Editing a minibinder against the response regulator PhoP

The target is PhoP, an OmpR-family response regulator from Spirochaetales: MDEKEIIMVVEDSESLNNFIAKNLIEQGFEVIQCFNAKDAYRKLSKNFISLVILDLNLGDDIGGMRVLHSIRLQDKILPVMIVSSINTDKSKVEGFREGCDDYITKPFYIEELILRIKRMLEKSSLIGFNKNTVETLYTNGIFELDLDSLTVCKNGKKIPMRKKQFDMMLYFIRNSNKILPFEAIYQNVWNEPIPDEKTLESNIYVNIRTLRNLIEDDKKNPRHIVSVSKCGYIFVPE

The starting binder, 81 residues long: MNEDDKIAVKFMEELAAEMKKFIEEFKDNGKYTKEEAIQFLYLFDYHLIQILALVDDEEIEDAIDEEAEELADELIKLIKQ

Here is the predicted structure of the unmutated complex.
């Protein structure tokens, strides 16, 4: 069971988008094509993405920047390749360089794009191995979590997660078989002051649902992330 | 409409109300800078993505997207003035 890497291409030019997608598919990648920011938001909401190719120029002034920032608010480590044009303000690209992992300018050779993408994916995989992984490996029941690689395994099978879900799993694994109040989950996973009750409930509900979809055998009858009515959740690692 | 769709609609109503409130406050001279309005727009996008994750019904998804686009476009127009 090999999962293909999923690359999201965000580019408003249909011909360029199709060209990039075709070449990536030929390289064995799965490709999600987005032609505007709205497409990107929908696909980000529904899919795990391994890398994003993002044209900052989506036909309006800030559409590409909105996509970049929405990604970084959710996931600091998701590889992002910026595609820029000769007409792109270089200082604007430099100002957002910290929000992306690499960039390439138009016109480009497709072979160079593919090479950079493969290097970015390889680098993302290797980040976890640059530290002492023995001290950062957590195991509880059937779950294993690696702080260096930011990965979670269930029964030895890797479960891809975004940063928020990973942080929530870390908290749950460390606090297994305890009633974890909503406020405690929020404080320890978001590291922010407790918001109003509606914001607290919505953030926790959405992320618990997402996490259940990732780790439960039957998400309608969860056995690992169990609700305690009006109190919070219990994580059962077995 | 399933339970997750109902919850998504409720969250979207709240998010839209917050955006409408921000737009009115942004029009009130001197309360927010253009940069603060851009930061609010980024936060709006973040919550929108989380809301869309709950939606199974395509018609509801389209309605949420359309309302979000209209609100975002209104704020962007004000930022560009």
């Amino acid at each position: 069971m090999d999962e293909k890497e999923i690359i999201m291409v965000v580019e408003d030019s249909e011909s360029l988008n199709n060209f990039i997608a075709k070449n990536l598919i030929e390289q064995g990648f799965e490709v999600i094509q987005c032609f505007n920011a709205k497409d990107a938001y929908r696909k980000l909401s529904k899919n795990f993405i391994s890398l994003v190719i993002l044209d900052l120029n989506l036909g309006d002034d800030i559409g590409g920047m909105r996509v970049l920032h929405s990604i970084r608010l959710q996931d600091k480590i998701l590889p992002v390749m910026i595609v820029s044009s000769i007409n792109t303000d270089k200082s604007k690209v430099e100002g957002f360089r910290e929000g992306c992992d690499d960039y390439i300018t138009k016109p480009f050779y497709i072979e160079e794009l593919i090479l950079r993408i493969k290097r970015m994916l390889e680098k993302s995989s290797l980040i976890g191995f640059n530290k002492n992984t023995v001290e950062t490996l957590y195991t509880n029941g059937i779950f294993e979590l690696d702080l260096d690689s930011l990965t979670v395994c269930k029964n030895g099978k890797k479960i891809p997660m975004r940063k928020k879900q990973f942080d929530m799993m870390l908290y749950f694994i460390r606090n297994s078989n305890k009633i974890l109040p909503f406020e405690a989950i929020y404080q320890n996973v978001w590291n922010e002051p407790i918001p109003d009750e509606k914001t607290l409930e919505s953030n926790i509900y959405v992320n618990i649902r997402t996490l259940r979809n990732l780790i439960e055998d039957d998400k309608k009858n969860p056995r690992h992330i169990v609700s305690v009515s009006k109190c919070g959740y219990i994580f059962v690692p077995e | 409409m399933n339970e997750d769709d109902k919850i998504a609609v409720k969250f979207m109503e709240e998010l839209a109300a917050e955006m409408k409130k921000f737009i009115e406050e942004f029009k009130d001279n001197g309360k927010y800078t253009k940069e603060e309005a851009i930061q609010f727009l980024y936060l709006f996008d973040y919550h929108l993505i989380q809301i869309l994750a709950l939606v199974d019904d395509e018609e509801i998804e389209d309605a949420i997207d359309e309302e979000a686009e209209e609100l975002a476009d209104e704020l962007i127009k004000l930022i560009k003035q």

The site is mostly helical. The binder's second helix lies across target Tyr41, Ser45, Arg66, His69 and Leu73, its first reaches target Ser202 and Tyr205, and its third faces target Lys38 and Arg42. All structures and binding effects here are computed, not measured. Each candidate edits the best design so far and is compared with it.

Candidate 1: what do Y42S and H47N do together?

Result: The predicted effect is negative. Binder Tyr42 rests against target Arg66 and His69, while binder His47 only grazes target Asn203. The candidate cannot be placed reliably, so its contacts are unknown. Losing the aromatic surface is a plausible cause, but neither edit is isolated.

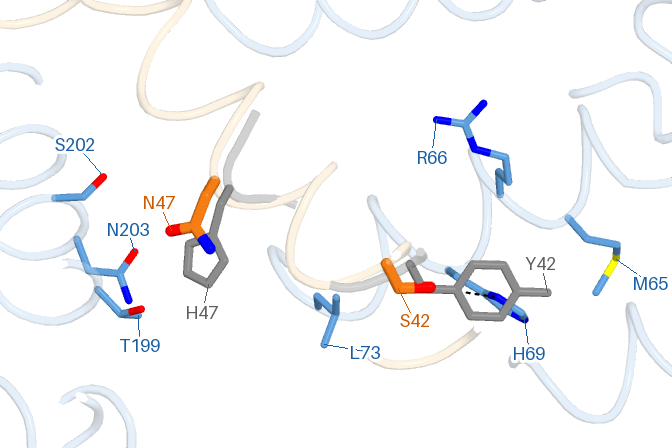
Y42S and H47N near target Arg66, His69 and Asn203, with old side chains gray, new ones orange and target residues blue. Here and below, any dashes link polar atoms that lie close in one sampled model; the description keeps to bonds found in a majority of the models.

Candidate 2: how does F11Y fare?

Result: The predicted effect is neutral, and the edit is not kept. Either ring on the first helix lies against target Ser202, and the added hydroxyl gains no evident partner.

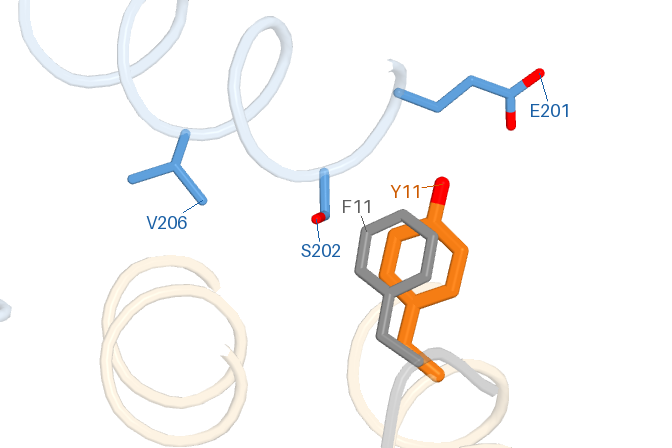
F11Y beside target Glu201, Ser202 and Val206.

Candidate 3: what follows from E61D with D62N?

Result: Together they have a negative predicted effect, and the binding geometry becomes uncertain. On the third helix, Glu61 forms salt bridges with target Arg42 and Lys46, and Asp62 with target Arg42. Shortening one acid and neutralizing the other may weaken this pairing.

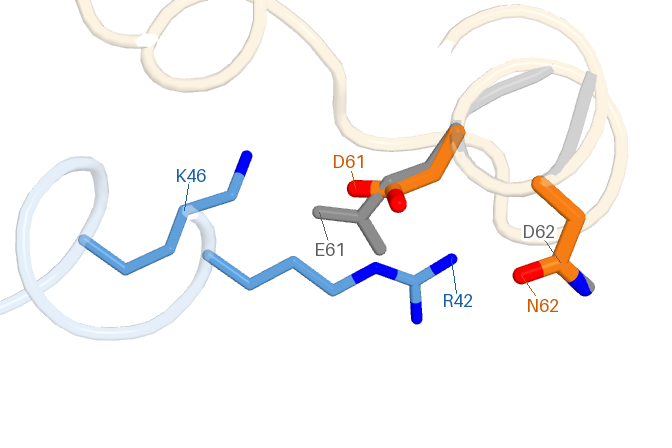
E61D and D62N overlaid on the earlier pose, near target Arg42 and Lys46.

Candidate 4: what happens with A53N?

Result: The predicted effect is negative, with no dependable placement of the binder. Ala53, late in the second helix, sits against target Ser45. The larger, polar asparagine may not fit there.

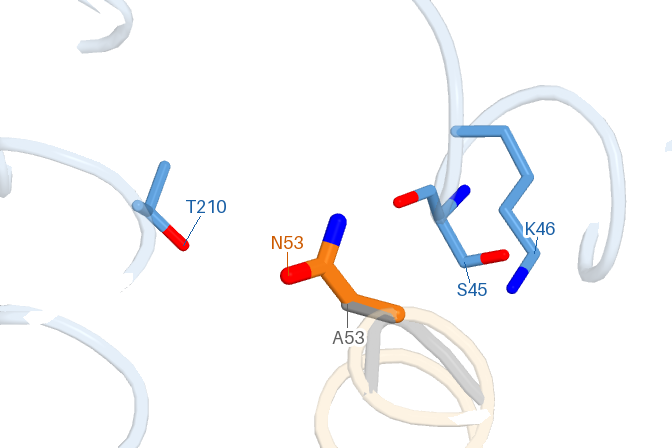
A53N overlaid on the earlier pose, near target Ser45 and Lys46.

Candidate 5: how do Y42N and I49Y fare?

Result: The pair's predicted effect is negative, and how it would dock is unclear. Binder Tyr42 gives up the ring that meets target Arg66 and His69. Binder Ile49, nestled against target Tyr41, Leu44 and Ser45, gains a ring that could crowd them. Either edit might be responsible.

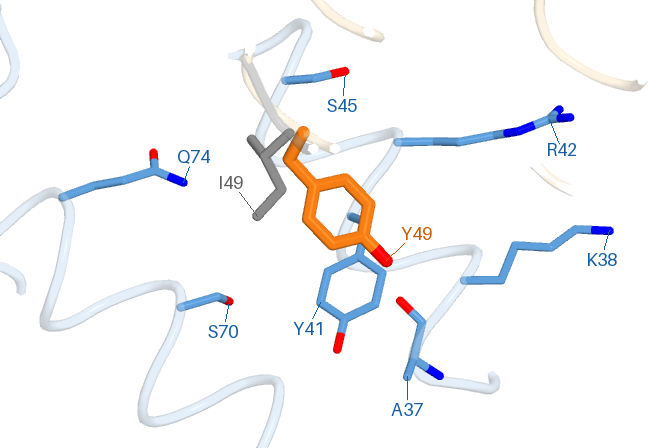
I49Y overlaid on the earlier pose, near target Tyr41, Ser45 and Gln74.

Candidate 6: what does D65S do?

Result: The predicted effect is positive, and this becomes the best design so far. Binder Asp65 touches target Lys38 and forms a salt bridge with target Arg42. Serine keeps only the lysine contact, while binder Ile76 gains contact with target Arg66. Losing a salt bridge does not explain a gain, though it may ease crowding among the third helix's acids.

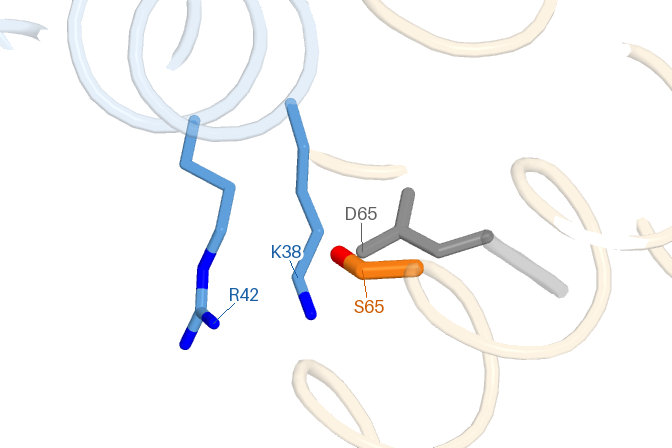
D65S beside target Lys38 and Arg42.

Candidate 7: what comes of Y42T with Q50I?

Result: These edits have a negative predicted effect. Binder Thr42 retains target His69 and reaches target Leu73, but loses target Arg66. Binder Gln50 rests on target Val206, whereas isoleucine only skims target Gln74. Elsewhere, binder Tyr46 gains a backbone hydrogen bond with target Gln74, and binder Asp4 no longer presses against target Arg209. The losses apparently outweigh the gains.

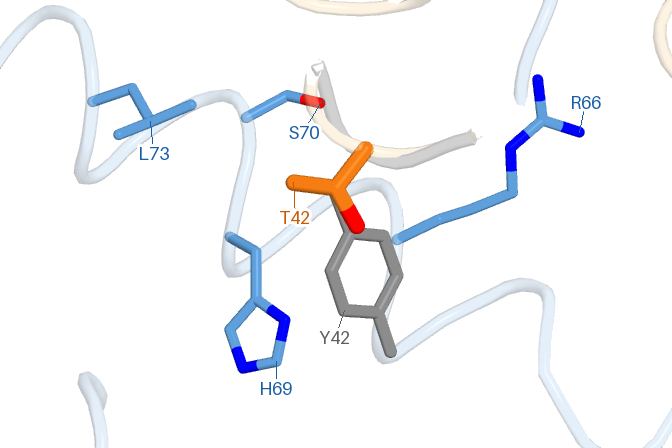
Y42T near target Arg66, His69 and Leu73, with the old binder overlaid on the new pose.

Candidate 8: how do L41I and Y42F compare with the best design so far?

Result: Their predicted effect is negative. Binder Ile41 still meets target Arg66, and binder Phe42 keeps tyrosine's neighbors while adding target Met65. Binder Phe11 and Lys80 also gain contacts, although binder Asp4 loses its close fit against target Arg209. The contacts do not readily explain the decline. The missing hydroxyl could matter, as could isoleucine's weaker helix preference.

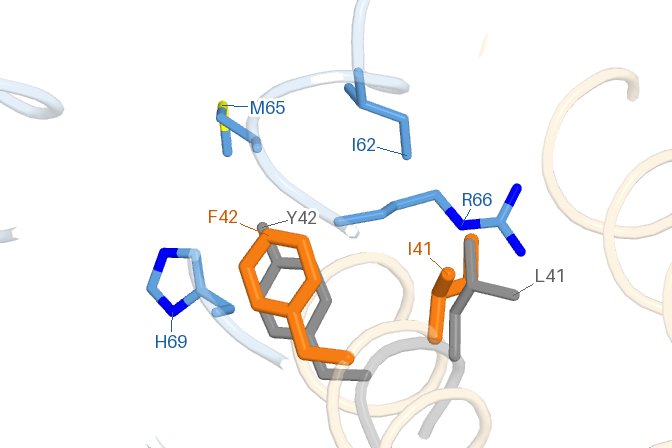
L41I and Y42F near target Met65, Arg66 and His69.

Candidate 9: what do E14D and S65A do?

Result: The predicted effect is neutral, so neither is carried forward. Either acid at binder position 14 only brushes target Lys198. Binder Ala65 keeps serine's contact with target Lys38 and adds target Arg42, without a net benefit for the pair.

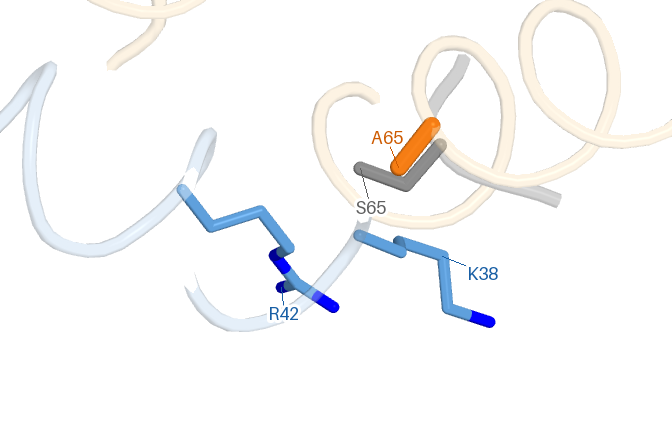
S65A beside target Lys38 and Arg42.

Candidate 10: what happens with D45R and V55Q?

Result: The predicted effect is strongly negative, and no trustworthy binding arrangement emerges. Binder Asp45, in the second helix, hydrogen-bonds to target Tyr41 and forms a salt bridge with target Arg66. Arginine would set like charges together, a likely cause. Binder Val55, in a loop, has a backbone hydrogen bond with target Lys46, and its edit may contribute too.

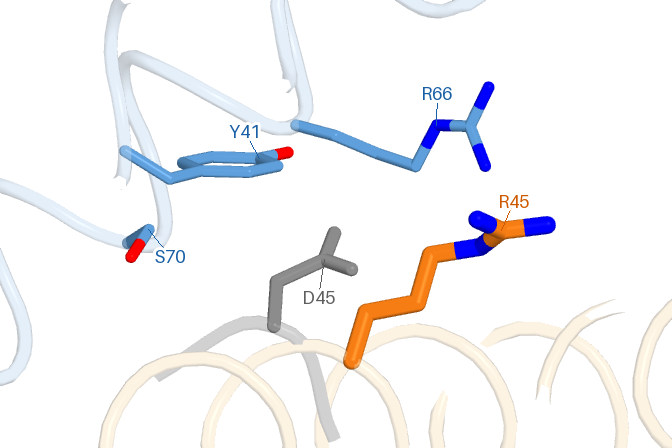
D45R near target Tyr41, Arg66 and Ser70.

Candidate 11: how does D45E fare?

Result: This edit has a negative predicted effect. Glutamate preserves the hydrogen bond to target Tyr41 and the salt bridge with target Arg66, so the contacts offer no explanation. The longer side chain may reach the same partners with more strain.

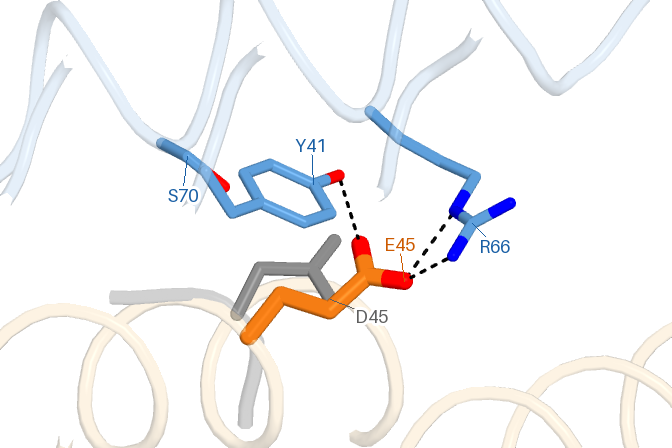
D45E near target Tyr41, Arg66 and Ser70.

Candidate 12: what follows from S65A with E66D?

Result: The predicted effect is positive, and both edits are carried forward. Binder Ala65 again adds contact with target Arg42. Binder Glu66 scarcely reaches target Lys38, but aspartate forms a salt bridge with it. Since S65A also appears in the neutral candidate 9, the new bridge seems the likelier source of the gain.

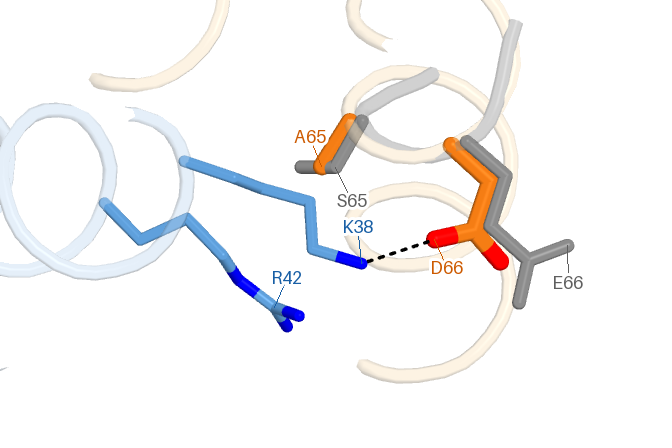
S65A and E66D beside target Lys38 and Arg42.

Candidate 13: what does H47K do?

Result: With a neutral predicted effect, the edit is left behind. Binder His47 is in only marginal contact with target Thr199, and lysine finds no lasting partner. Binder Ile49 loses contact with target Gln74 at no evident cost. Position 47 appears peripheral.

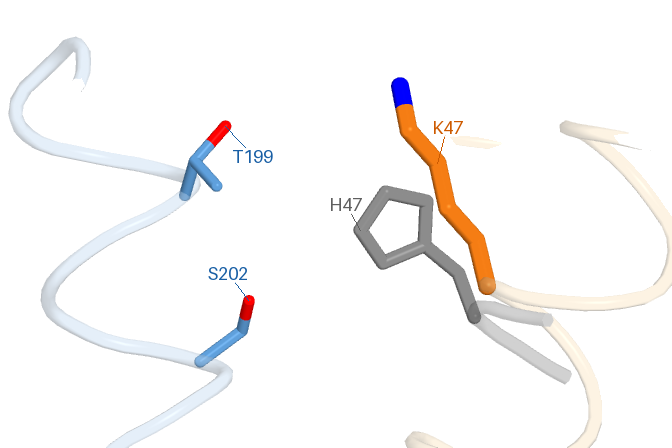
H47K near target Thr199 and Ser202.

Candidate 14: how do I38L and A65S fare?

Result: Their combined predicted effect is positive, making this the best design so far. On the second helix, Ile38 has no persistent target contact, whereas leucine reaches target Ile62. Binder Ser65, like alanine, touches target Lys38 and Arg42, and binder Asp56 loses a salt bridge with target Lys219. The new hydrophobic contact may account for the gain, though I38L is not tested alone.

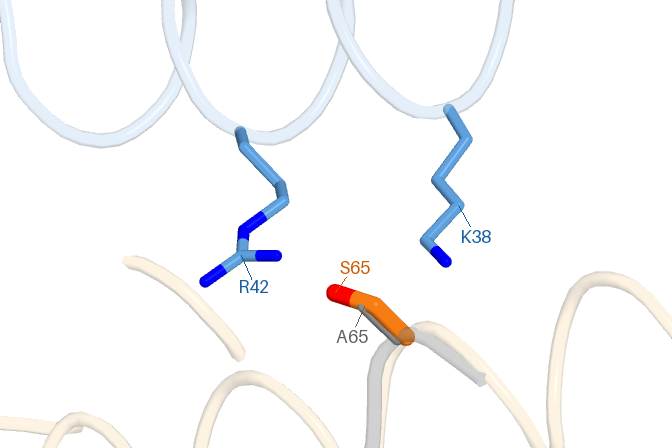
A65S beside target Lys38 and Arg42.

Candidate 15: what comes of D62Q?

Result: The predicted effect is negative. Binder Asp62's salt bridge with target Arg42 becomes a hydrogen bond from uncharged glutamine, and binder Tyr46 loses its hydrogen bond to target Asn203. Together with candidate 3, this suggests that the charge matters here.

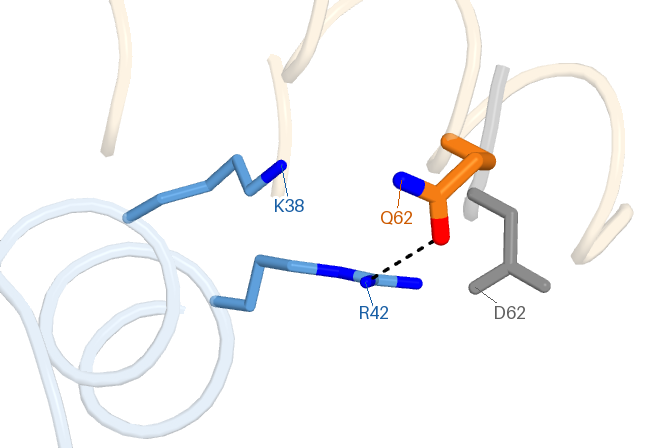
D62Q beside target Lys38 and Arg42.

Candidate 16: what happens with Y46L?

Result: Leucine has a negative predicted effect. Like binder Tyr46, it lies against target Leu73 and Gln74, but it gives up the contact and hydrogen bond with target Asn203. Binder Ile49 also loses target Gln74. Tyrosine's reach and hydroxyl probably help it span this part of the site.

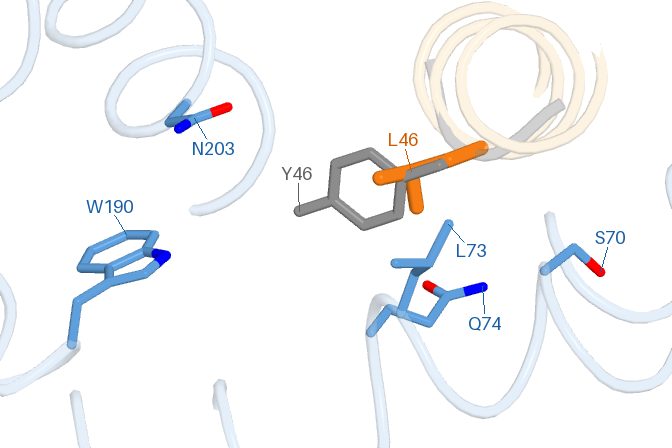
Y46L near target Leu73, Gln74 and Asn203.

Candidate 17: what does D66E do?

Result: The predicted effect is negative. Either acid forms a salt bridge with target Lys38 here, so the bridge's presence cannot explain the difference. This lone reversal supports aspartate's role in candidate 12, perhaps because a shorter side chain gives up less flexibility on pairing.

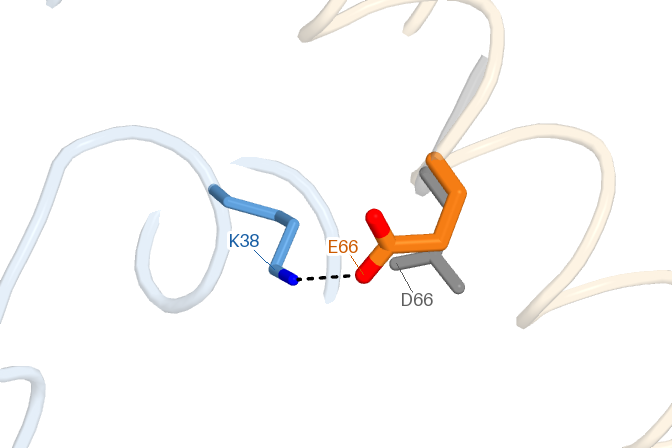
D66E beside target Lys38.

The best design overall is candidate 14, which carries I38L, D65S and E66D. Its interface is modelled with confidence, and it is predicted to bind far better than the starting design.

Its sequence: MNEDDKIAVKFMEELAAEMKKFIEEFKDNGKYTKEEALQFLYLFDYHLIQILALVDDEEIEDAISDEAEELADELIKLIKQ

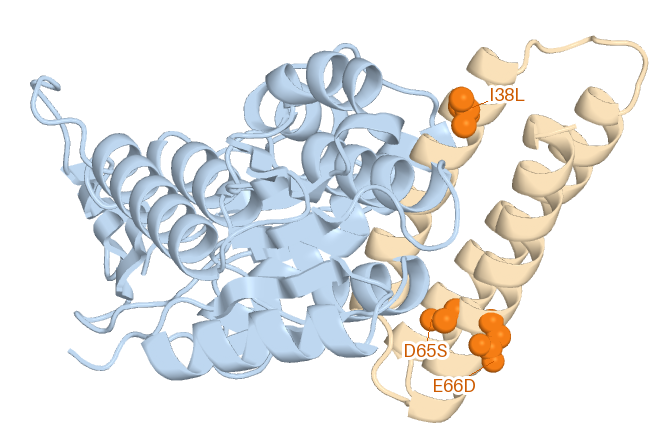
The final complex, with the target pale blue, the binder pale orange and side chains that differ from the start as orange spheres.

The predictions favor a second helix with aspartate at binder position 45, facing target Tyr41 and Arg66, and tyrosine at 46, spanning target Leu73 and Asn203. They also favor compact Ala53 against target Ser45. Less certainly, because the edits come in pairs, they favor binder Leu38, Leu41, Tyr42, Ile49 and Gln50.

On the third helix, they favor binder Asp62, and probably Glu61, toward target Arg42, with Asp66 toward target Lys38 and a small neutral residue at 65. Binder positions 11 and 47 tolerate the edits tried. The predictions argue against lengthening the aspartates at 45 and 66, neutralizing 62, enlarging 53, replacing either tyrosine with something smaller, and probably placing a positive charge opposite target Arg66.